The target is a heat-shock protein from a Flavobacteriaceae bacterium.

Target sequence: MKSELKSKIAEAYTKEVLSSELFPKSVYAFCQKHNFQENEFYEGFSSLDAIKNYIWVAFHKNCKKVLKKNKSFSNYDSKEKFLAYLFSYFEVLTLNRSYVLYVLNAGHSLERLQNLKQLKDFRTHYLNFIKDILLSTENNSKLKEFNDKLFSEGTWIQFLVLLKFWIEDESLKFEKTDIAIEKSVQAVFDLLQSNPLEKWIDLGKFMVKEGFKL

Starting nanobody, numbered sequentially along the chain: QVQLVESGGGLVQAGGSLRLSCAASGRTFGVYGMGWFRQAPGKEREFVAAINLLIDRTYYADSVKGRFTISRDNAKNTVYLQMNSLKPEDTAVYYCAAGRYFTGSGKIYRENLYWGQGTQVTVSS

Folding the sequences together gives this model.
């Protein structure tokens, strides 16, 4: 099956990158080493670099699969679904940390910026998933579509910030990243669910009650 | 405010089993983690097990891994600790805790933690 073959190719790529700490030099050499047919490789991937794109999408799809098996997930509110997703995704990243660090940090600083291109297909899947779990399909005005797009793009920036935080996280079992996930989702979701003016008023009330005891 | 009530403690022979329960009530908004800690006489309270209620990810202290199992009911308001192959060293007061999130580091997550009153577990040799 083509999907199963793509998964086997991605697994072999990951193992080779980790064991050699080098990227495979050519499609021919990679296929020969791992007993793949080169013509079948090109049916699934245009290049070795395309495998990186696929792996990020595979992380996302695996995360969704695990969440769908959770009997309680369908009953979660939007914030709980987003939290569950981010916790699950970063667990998948942590299980693959050596690979993820290597492919994101390859090369010197300029080349590292270009490494973010491997996230392109995942970003598309991510934004679609965010729209599905956080955004209502009712009342499809142009204003709502604009606000939904803005919110979705904001969550992508949030993901990139969390990714950078997780890359640099030296805490045991990455507990600081888990805290950052919870705090960032709470903050962003509160902004989405309330009028910005109302949120300033809520902060002011809190500061009067608690902060002026400082 | 969250109220936690533990039950299921008692006296058991070494090698035996007990099942602790912790029922949560009150305002559980923002509570995404529940877990168990224990305190033996003259010792500091130590982490035993925790569960992330959103994804059912479980964490165990090394001293109980393979012997204890944390689980929860589908309503998210009761957490269980199945304790098998009990040893005299497991004798302690067991506390249920709840908060925004627990880590597997064995450290108490300090923000917004709620504690039960504890249930005594005594393992005789």
């Amino acid at each position: 099956m083509k999907s199963e073959l793509k998964s086997k190719i991605a697994e072999a790529y990951t193992k080779e990158v980790l064991s050699s700490e080098l990227f495979p030099k050519s499609v021919y050499a990679f296929c020969q080493k791992h007993n793949f047919q080169e013509n079948e490789f090109y049916e699934g991937f245009s290049s070795l670099d395309a495998i990186k794109n696929y792996i990020w999408v595979a992380f996302h799809k695996n995360c969704k699969k695990v969440l769908k098996k959770n009997k309680s997930f369908s009953n979660y509110d939007s914030k709980e679904k987003f939290l569950a997703y981010l916790f699950s995704y970063f667990e998948v990243l942590t299980l693959n940390r050596s690979y993820v660090l290597y492919v994101l940090n390859a090369g010197h600083s300029l080349e590292r910026l270009q490494n973010l291109k491997q996230l392109k297909d995942f970003r598309t899947h991510y934004l679609n998933f965010i729209k599905d779990i956080l955004l209502s399909t009712e009342n499809n005005s142009k204003l709502k579509e604009f606000n939904d797009k803005l919110f979705s793009e904001g969550t992508w920036i949030q993901f990139l910030v969390l990714l950078k935080f997780w890359i640099e996280d030296e805490s045991l079992k990455f507990e600081k990243t888990d805290i950052a996930i919870e705090k960032s989702v709470q903050a962003v979701f509160d902004l989405l669910q309330s009028n910005p003016l109302e949120k300033w008023i809520d902060l002011g009330k809190f500061m009067v009650k608690e902060g002026f005891k400082l | 405010q969250v109220q936690l009530v533990e039950s299921g403690g008692g006296l058991v022979q070494a090698g035996g089993s007990l099942r602790l329960s912790c029922a949560a009530s009150g305002r559980t908004f923002g509570v995404y983690g529940m877990g168990w800690f224990r305190q033996a006489p003259g010792k500091e309270r130590e982490f035993v097990a925790a569960i992330n209620l959103l994804i059912d990810r479980t964490y165990y202290a090394d001293s109980v891994k393979g012997r204890f199992t944390i689980s929860r009911d589908n309503a998210k308001n009761t957490v269980y600790l199945q304790m098998n192959s009990l040893k005299p060293e497991d004798t302690a007061v067991y506390y249920c805790a709840a908060g925004r999130y627990f880590t597997g580091s064995g450290k108490i997550y300090r923000e917004n933690l709620y504690w039960g009153q504890g249930t005594q577990v005594t393992v005789s040799s």

All structures and binding outcomes here are computed predictions, not laboratory measurements.

## Design 1: Y32I/L54F

Problem: Does Y32I/L54F disrupt the binder's association with the target?

Solution: Yes, predicted association is severely disrupted, so the starting sequence remains the working design. Binder Y32, in CDR1, rests against target L83. In CDR2, L54 nestles among target Y76, E80, L83, A84 and F87, while its backbone hydrogen-bonds to N70 and Y76. The variant has no reliable pose, but phenylalanine may crowd this largely hydrophobic patch, and isoleucine may lack tyrosine's reach.

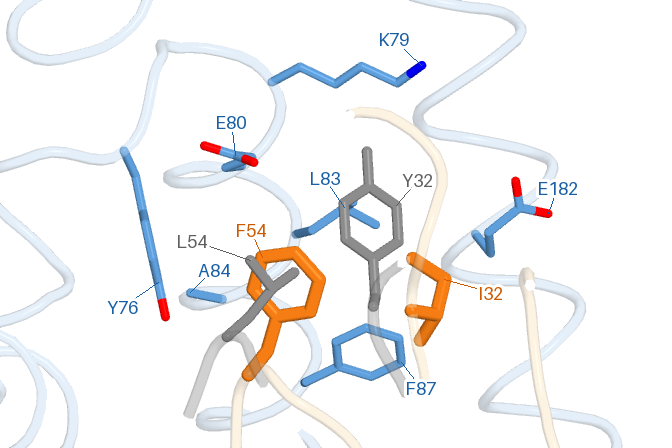
Y32I/L54F, with old side chains gray, new ones orange, and target residues, including Y76, L83 and F87, blue. Only one of the repeated predictions is pictured each time, with dashes for its possible hydrogen bonds; some don't hold up in repeat predictions, and the text doesn't count them.

## Design 2: I55T/D56N

Problem: Say whether I55T/D56N raises binding.

Solution: It doesn't; it lowers predicted binding, and both mutations are dropped. Binder I55 lies against target A84 and F87, whereas D56 only grazes target N70. The new contacts are uncertain, though a polar threonine plausibly suits those nonpolar side chains less well.

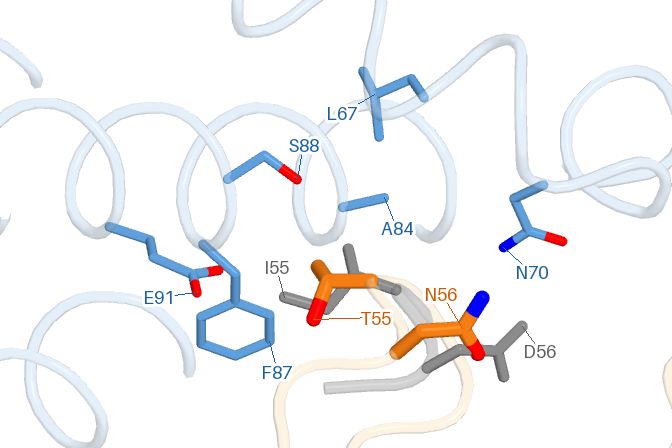
I55T/D56N beside target N70, A84 and F87.

## Design 3: N52W/E111K

Problem: Is N52W/E111K better, worse, or the same as the working design for binding?

Solution: Far worse, by prediction, and it is discarded. Binder N52 brushes target F87, and E111, in CDR3, has no consistent partner. The variant cannot be placed reliably. Tryptophan may be too bulky, but the charge reversal could also matter.

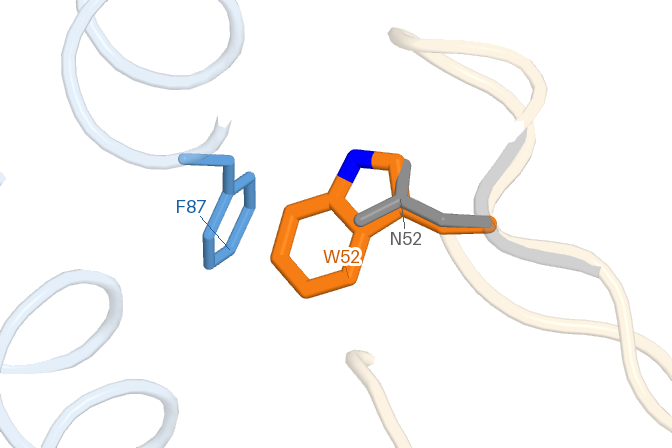
N52W near target F87, with the variant laid onto the earlier design's pose.

## Design 4: L53F/L54F

Problem: Does L53F/L54F enhance binding to the target?

Solution: No, it sharply reduces modelled binding, and the working design stands. Binder L53 and L54 both hydrogen-bond to target Y76 through their backbones. Adjacent aromatic rings might push this stretch of CDR2 out of position, although there is no dependable pose to confirm it.

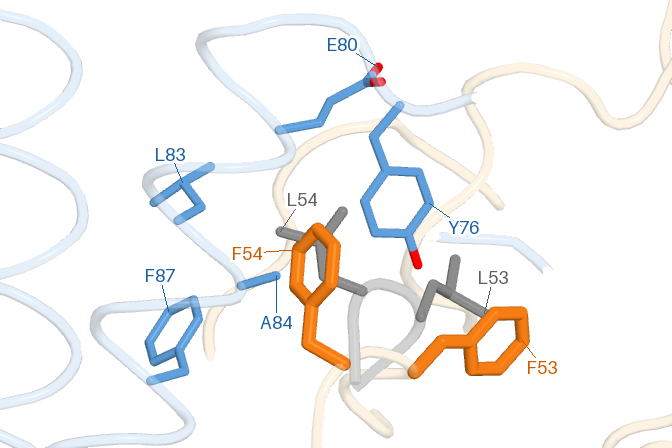
L53F/L54F with target Y76, L83 and F87.

## Design 5: N52I/G104Q

Problem: Does N52I/G104Q disrupt association with the target?

Solution: Yes, computed association suffers badly, and neither mutation is kept. Binder N52 and G104 lightly touch target F87 and K173, respectively, and the variant's placement is unclear. Such faint contacts explain little, but CDR3 may need glycine's flexibility.

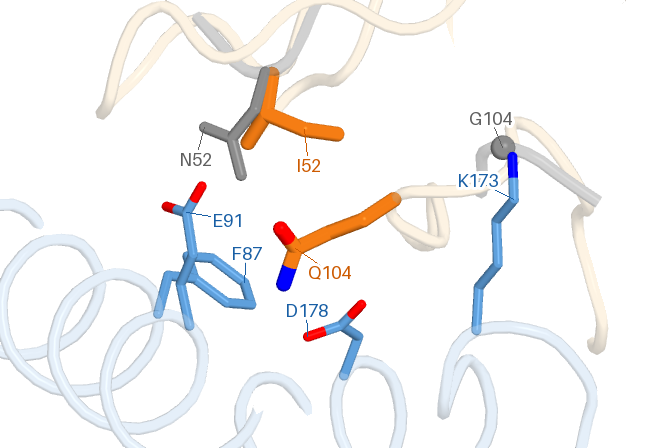
N52I/G104Q overlaid on the earlier design's pose, near target F87 and K173.

## Design 6: R57K/I108V

Problem: Say whether R57K/I108V raises binding.

Solution: It does, in the prediction, and both mutations enter the working design. Like the arginine before it, binder K57 lies against target E91 and forms salt bridges with E91 and D178. It also adds a hydrogen bond to the backbone of target K173. Neither residue at binder position 108 makes steady contact here, so lysine's fit in this acidic site is the likelier explanation, though the mutations were not tested separately.

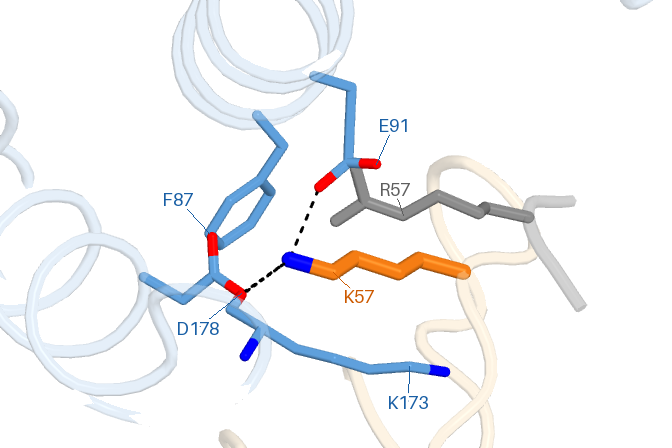
R57K among target E91, K173 and D178.

## Design 7: L53D/Y59G/R100S

Problem: Does L53D/Y59G/R100S bind better than, worse than, or the same as the working design?

Solution: Predicted binding is much worse, so all three are rejected. In the working design, binder L53 skims target Y76, Y59 hydrogen-bonds to target D178, and R100 forms a salt bridge with target E182. No trustworthy pose emerges, but glycine and serine cannot reproduce those side-chain interactions with the acids, which probably contributes.

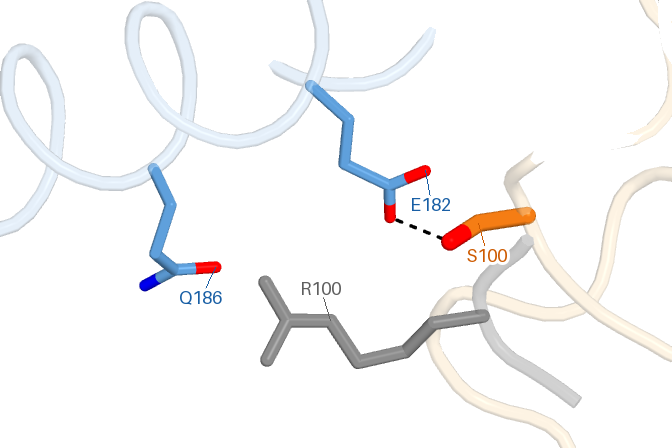
R100S with target E182 and Q186.

## Design 8: T103S/Y109G

Problem: Does T103S/Y109G enhance binding?

Solution: Yes, it enhances computed binding, and the pair is carried forward. Binder T103 sits against target E175 and hydrogen-bonds to it, while S103 only grazes E175 and I179. Binder Y109 leans on target I179 and K183, while G109 has no lasting contact. These lost contacts do not explain the gain; perhaps smaller residues let CDR3 settle more comfortably.

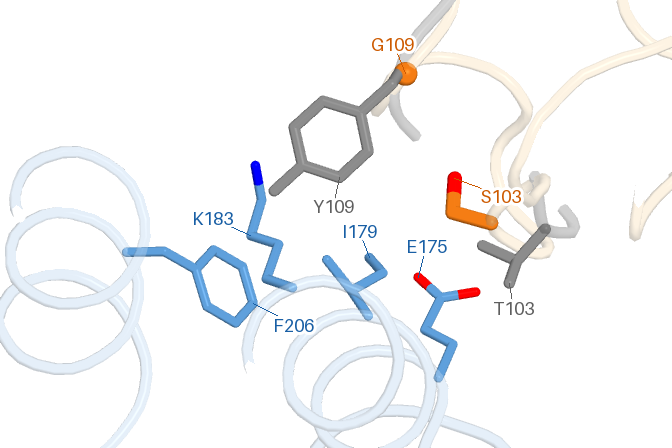
T103S/Y109G near target E175, I179 and K183.

## Design 9: Y32E/Y59W/Y101A

Problem: Does Y32E/Y59W/Y101A disrupt association?

Solution: Yes, association is predicted to weaken greatly, so the tyrosines stay. Binder Y32 contacts target L83, Y59 hydrogen-bonds to target D178, and Y101 lies along target I179 and E182. The variant's pose is unresolved. Possible costs include a charge beside leucine, a missing hydroxyl at 59 and lost aromatic surface at 101.

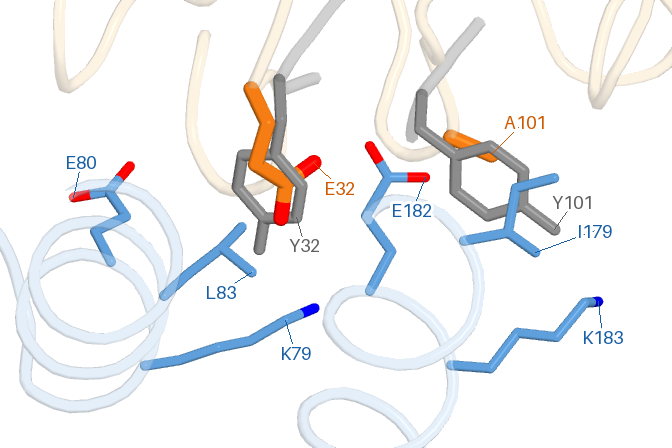
Y32E/Y101A with target L83, I179 and E182.

## Design 10: F29R/L54F

Problem: Say whether F29R/L54F raises binding.

Solution: It doesn't; modelled binding falls steeply, and the pair is dropped. Binder F29 has no regular partner, and R29 merely brushes target D77 and E80. Binder F54 occupies the same patch as leucine, but its backbone hydrogen bond moves from target Y76 to N70, and the pose shifts. Binder I55 trades target A84 for E91, while target I179 gains contact with binder S103 and loses it with V108. Every L54F design so far has fared badly, suggesting that the ring fits poorly, though it never appears alone.

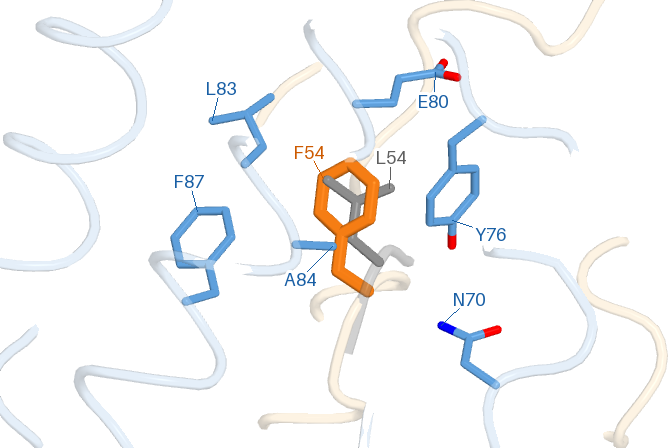
L54F with target N70, Y76, A84 and F87.

## Design 11: G30S/R100E

Problem: Is G30S/R100E better, worse, or the same as the working design?

Solution: Worse for predicted binding, and it is set aside. Binder R100 forms a salt bridge with target E182 and a hydrogen bond with Q186, despite lying near the positive target K79. E100 holds no steady contact, nor does either residue at binder position 30. Losing the charge pairing with E182 is the likely cost.

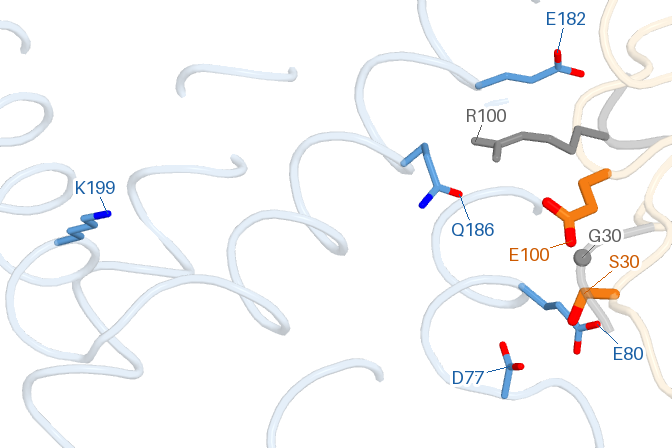
G30S/R100E near target E80, E182 and Q186.

## Design 12: Y32H/N52P/G104R

Problem: Does Y32H/N52P/G104R enhance binding?

Solution: No, expected binding is greatly reduced, leaving the working design unchanged. Binder Y32 meets target L83, N52 now rests on target F87, and the G104 backbone hydrogen-bonds to target E175. The variant cannot be positioned with confidence. Adding proline and removing glycine both restrict the backbone, which could distort the loops.

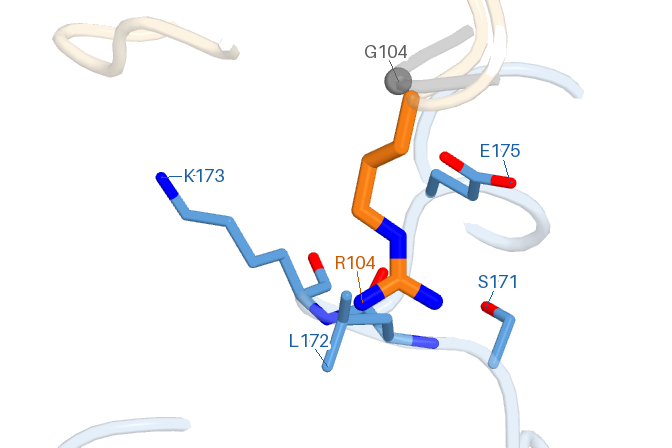
G104R superimposed on the earlier design's pose, beside target L172, K173 and E175.

## Design 13: L54Q/S103I/G104N

Problem: Does L54Q/S103I/G104N disrupt association?

Solution: Yes, modelled association is heavily disrupted, and none of these is retained. Polar glutamine replaces the binder leucine that covers target L83, A84 and F87. The other mutations alter binder S103, which grazes target E175 and I179, and G104, whose backbone bonds to E175. Without a reliable pose, either site could be responsible.

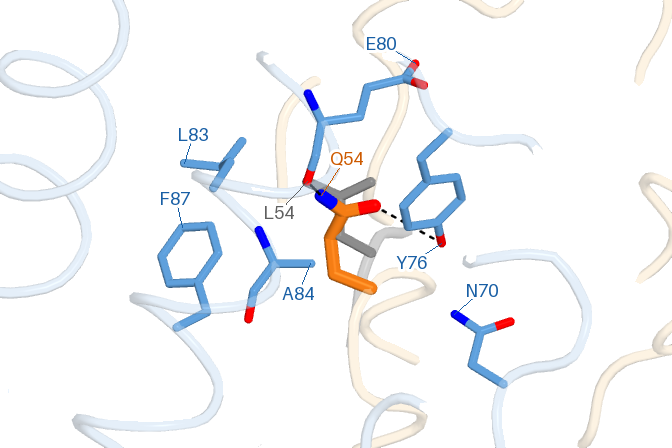
L54Q among target Y76, L83, A84 and F87.

## Design 14: F29S/L54I/S105D

Problem: Say whether F29S/L54I/S105D raises binding.

Solution: It does, as computed, and all three join the working design. Binder I54 preserves leucine's contacts with target Y76, E80, L83, A84 and F87, including the backbone hydrogen bond to Y76. Binder position 29 still has no steady partner. The backbone hydrogen bond from binder S105 to target E175 is lost, and D105 puts a negative charge near that acid, while binder Y59 gains contact with it. Isoleucine may fit the patch better, but these mixed changes single out no cause.

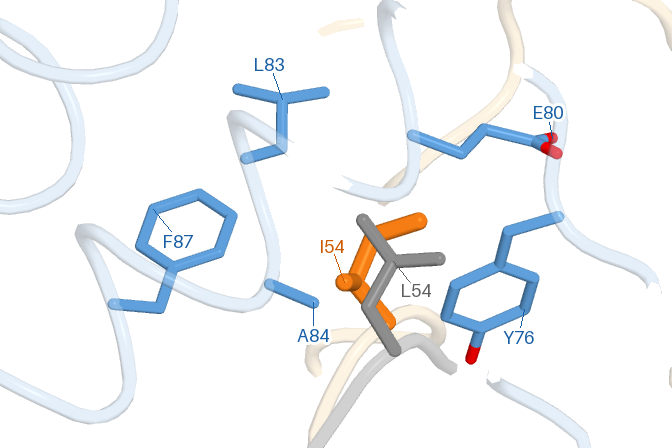
L54I against target Y76, E80, L83, A84 and F87.

## Design 15: Y32F/S103R

Problem: Is Y32F/S103R better, worse, or the same as the working design?

Solution: Far worse in predicted binding, so it is not adopted. Binder Y32 now touches target L83 and E182, while S103 lightly meets target E175 and I179. The new contacts are uncertain. Tyrosine's hydroxyl may matter, or arginine may be too large despite the nearby acid.

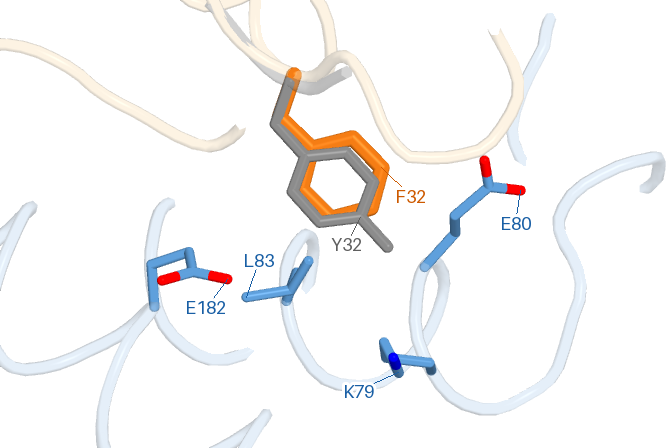
Y32F laid onto the earlier design's pose, with target K79, L83 and E182.

## What this target wants

The best overall is design 14, which carries F29S/L54I/R57K/T103S/S105D/I108V/Y109G. It is predicted to bind far better than the start, with moderate confidence in its modelled interface.

Final sequence: QVQLVESGGGLVQAGGSLRLSCAASGRTSGVYGMGWFRQAPGKEREFVAAINLIIDKTYYADSVKGRFTISRDNAKNTVYLQMNSLKPEDTAVYYCAAGRYFSGDGKVGRENLYWGQGTQVTVSS

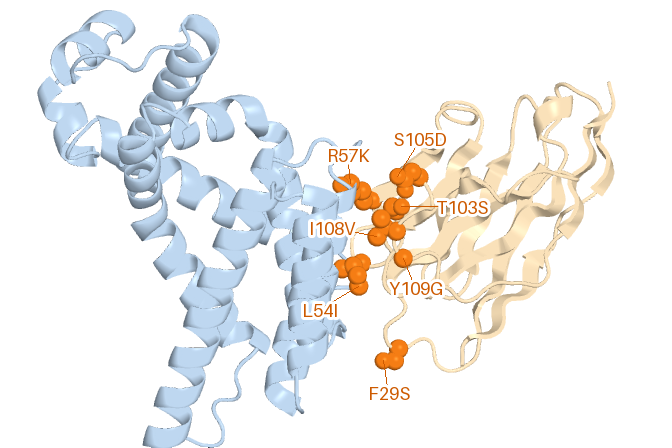
The final complex, with the target pale blue, the binder pale orange, and side chains that differ from the start as orange spheres.

The predictions favor aliphatic side chains on the target's hydrophobic patch: binder I54 against Y76, L83, A84 and F87, with binder I55 also on F87. They favor positive or hydrogen-bonding partners for the target's acids: binder K57 for E91 and D178, Y59 for D178, and R100 for E182. Binder Y32 covers target L83 and E182, while Y101 and V108 meet target I179. Small residues at binder positions 103, 104 and 109 appear to suit CDR3.

The predictions disfavor designs with phenylalanine or glutamine at binder position 54, threonine at 55, bulky residues at 103, or replacements for Y32, N52, Y59, R100, Y101 or G104. Because every design changed several residues at once, these preferences for individual positions remain inferences.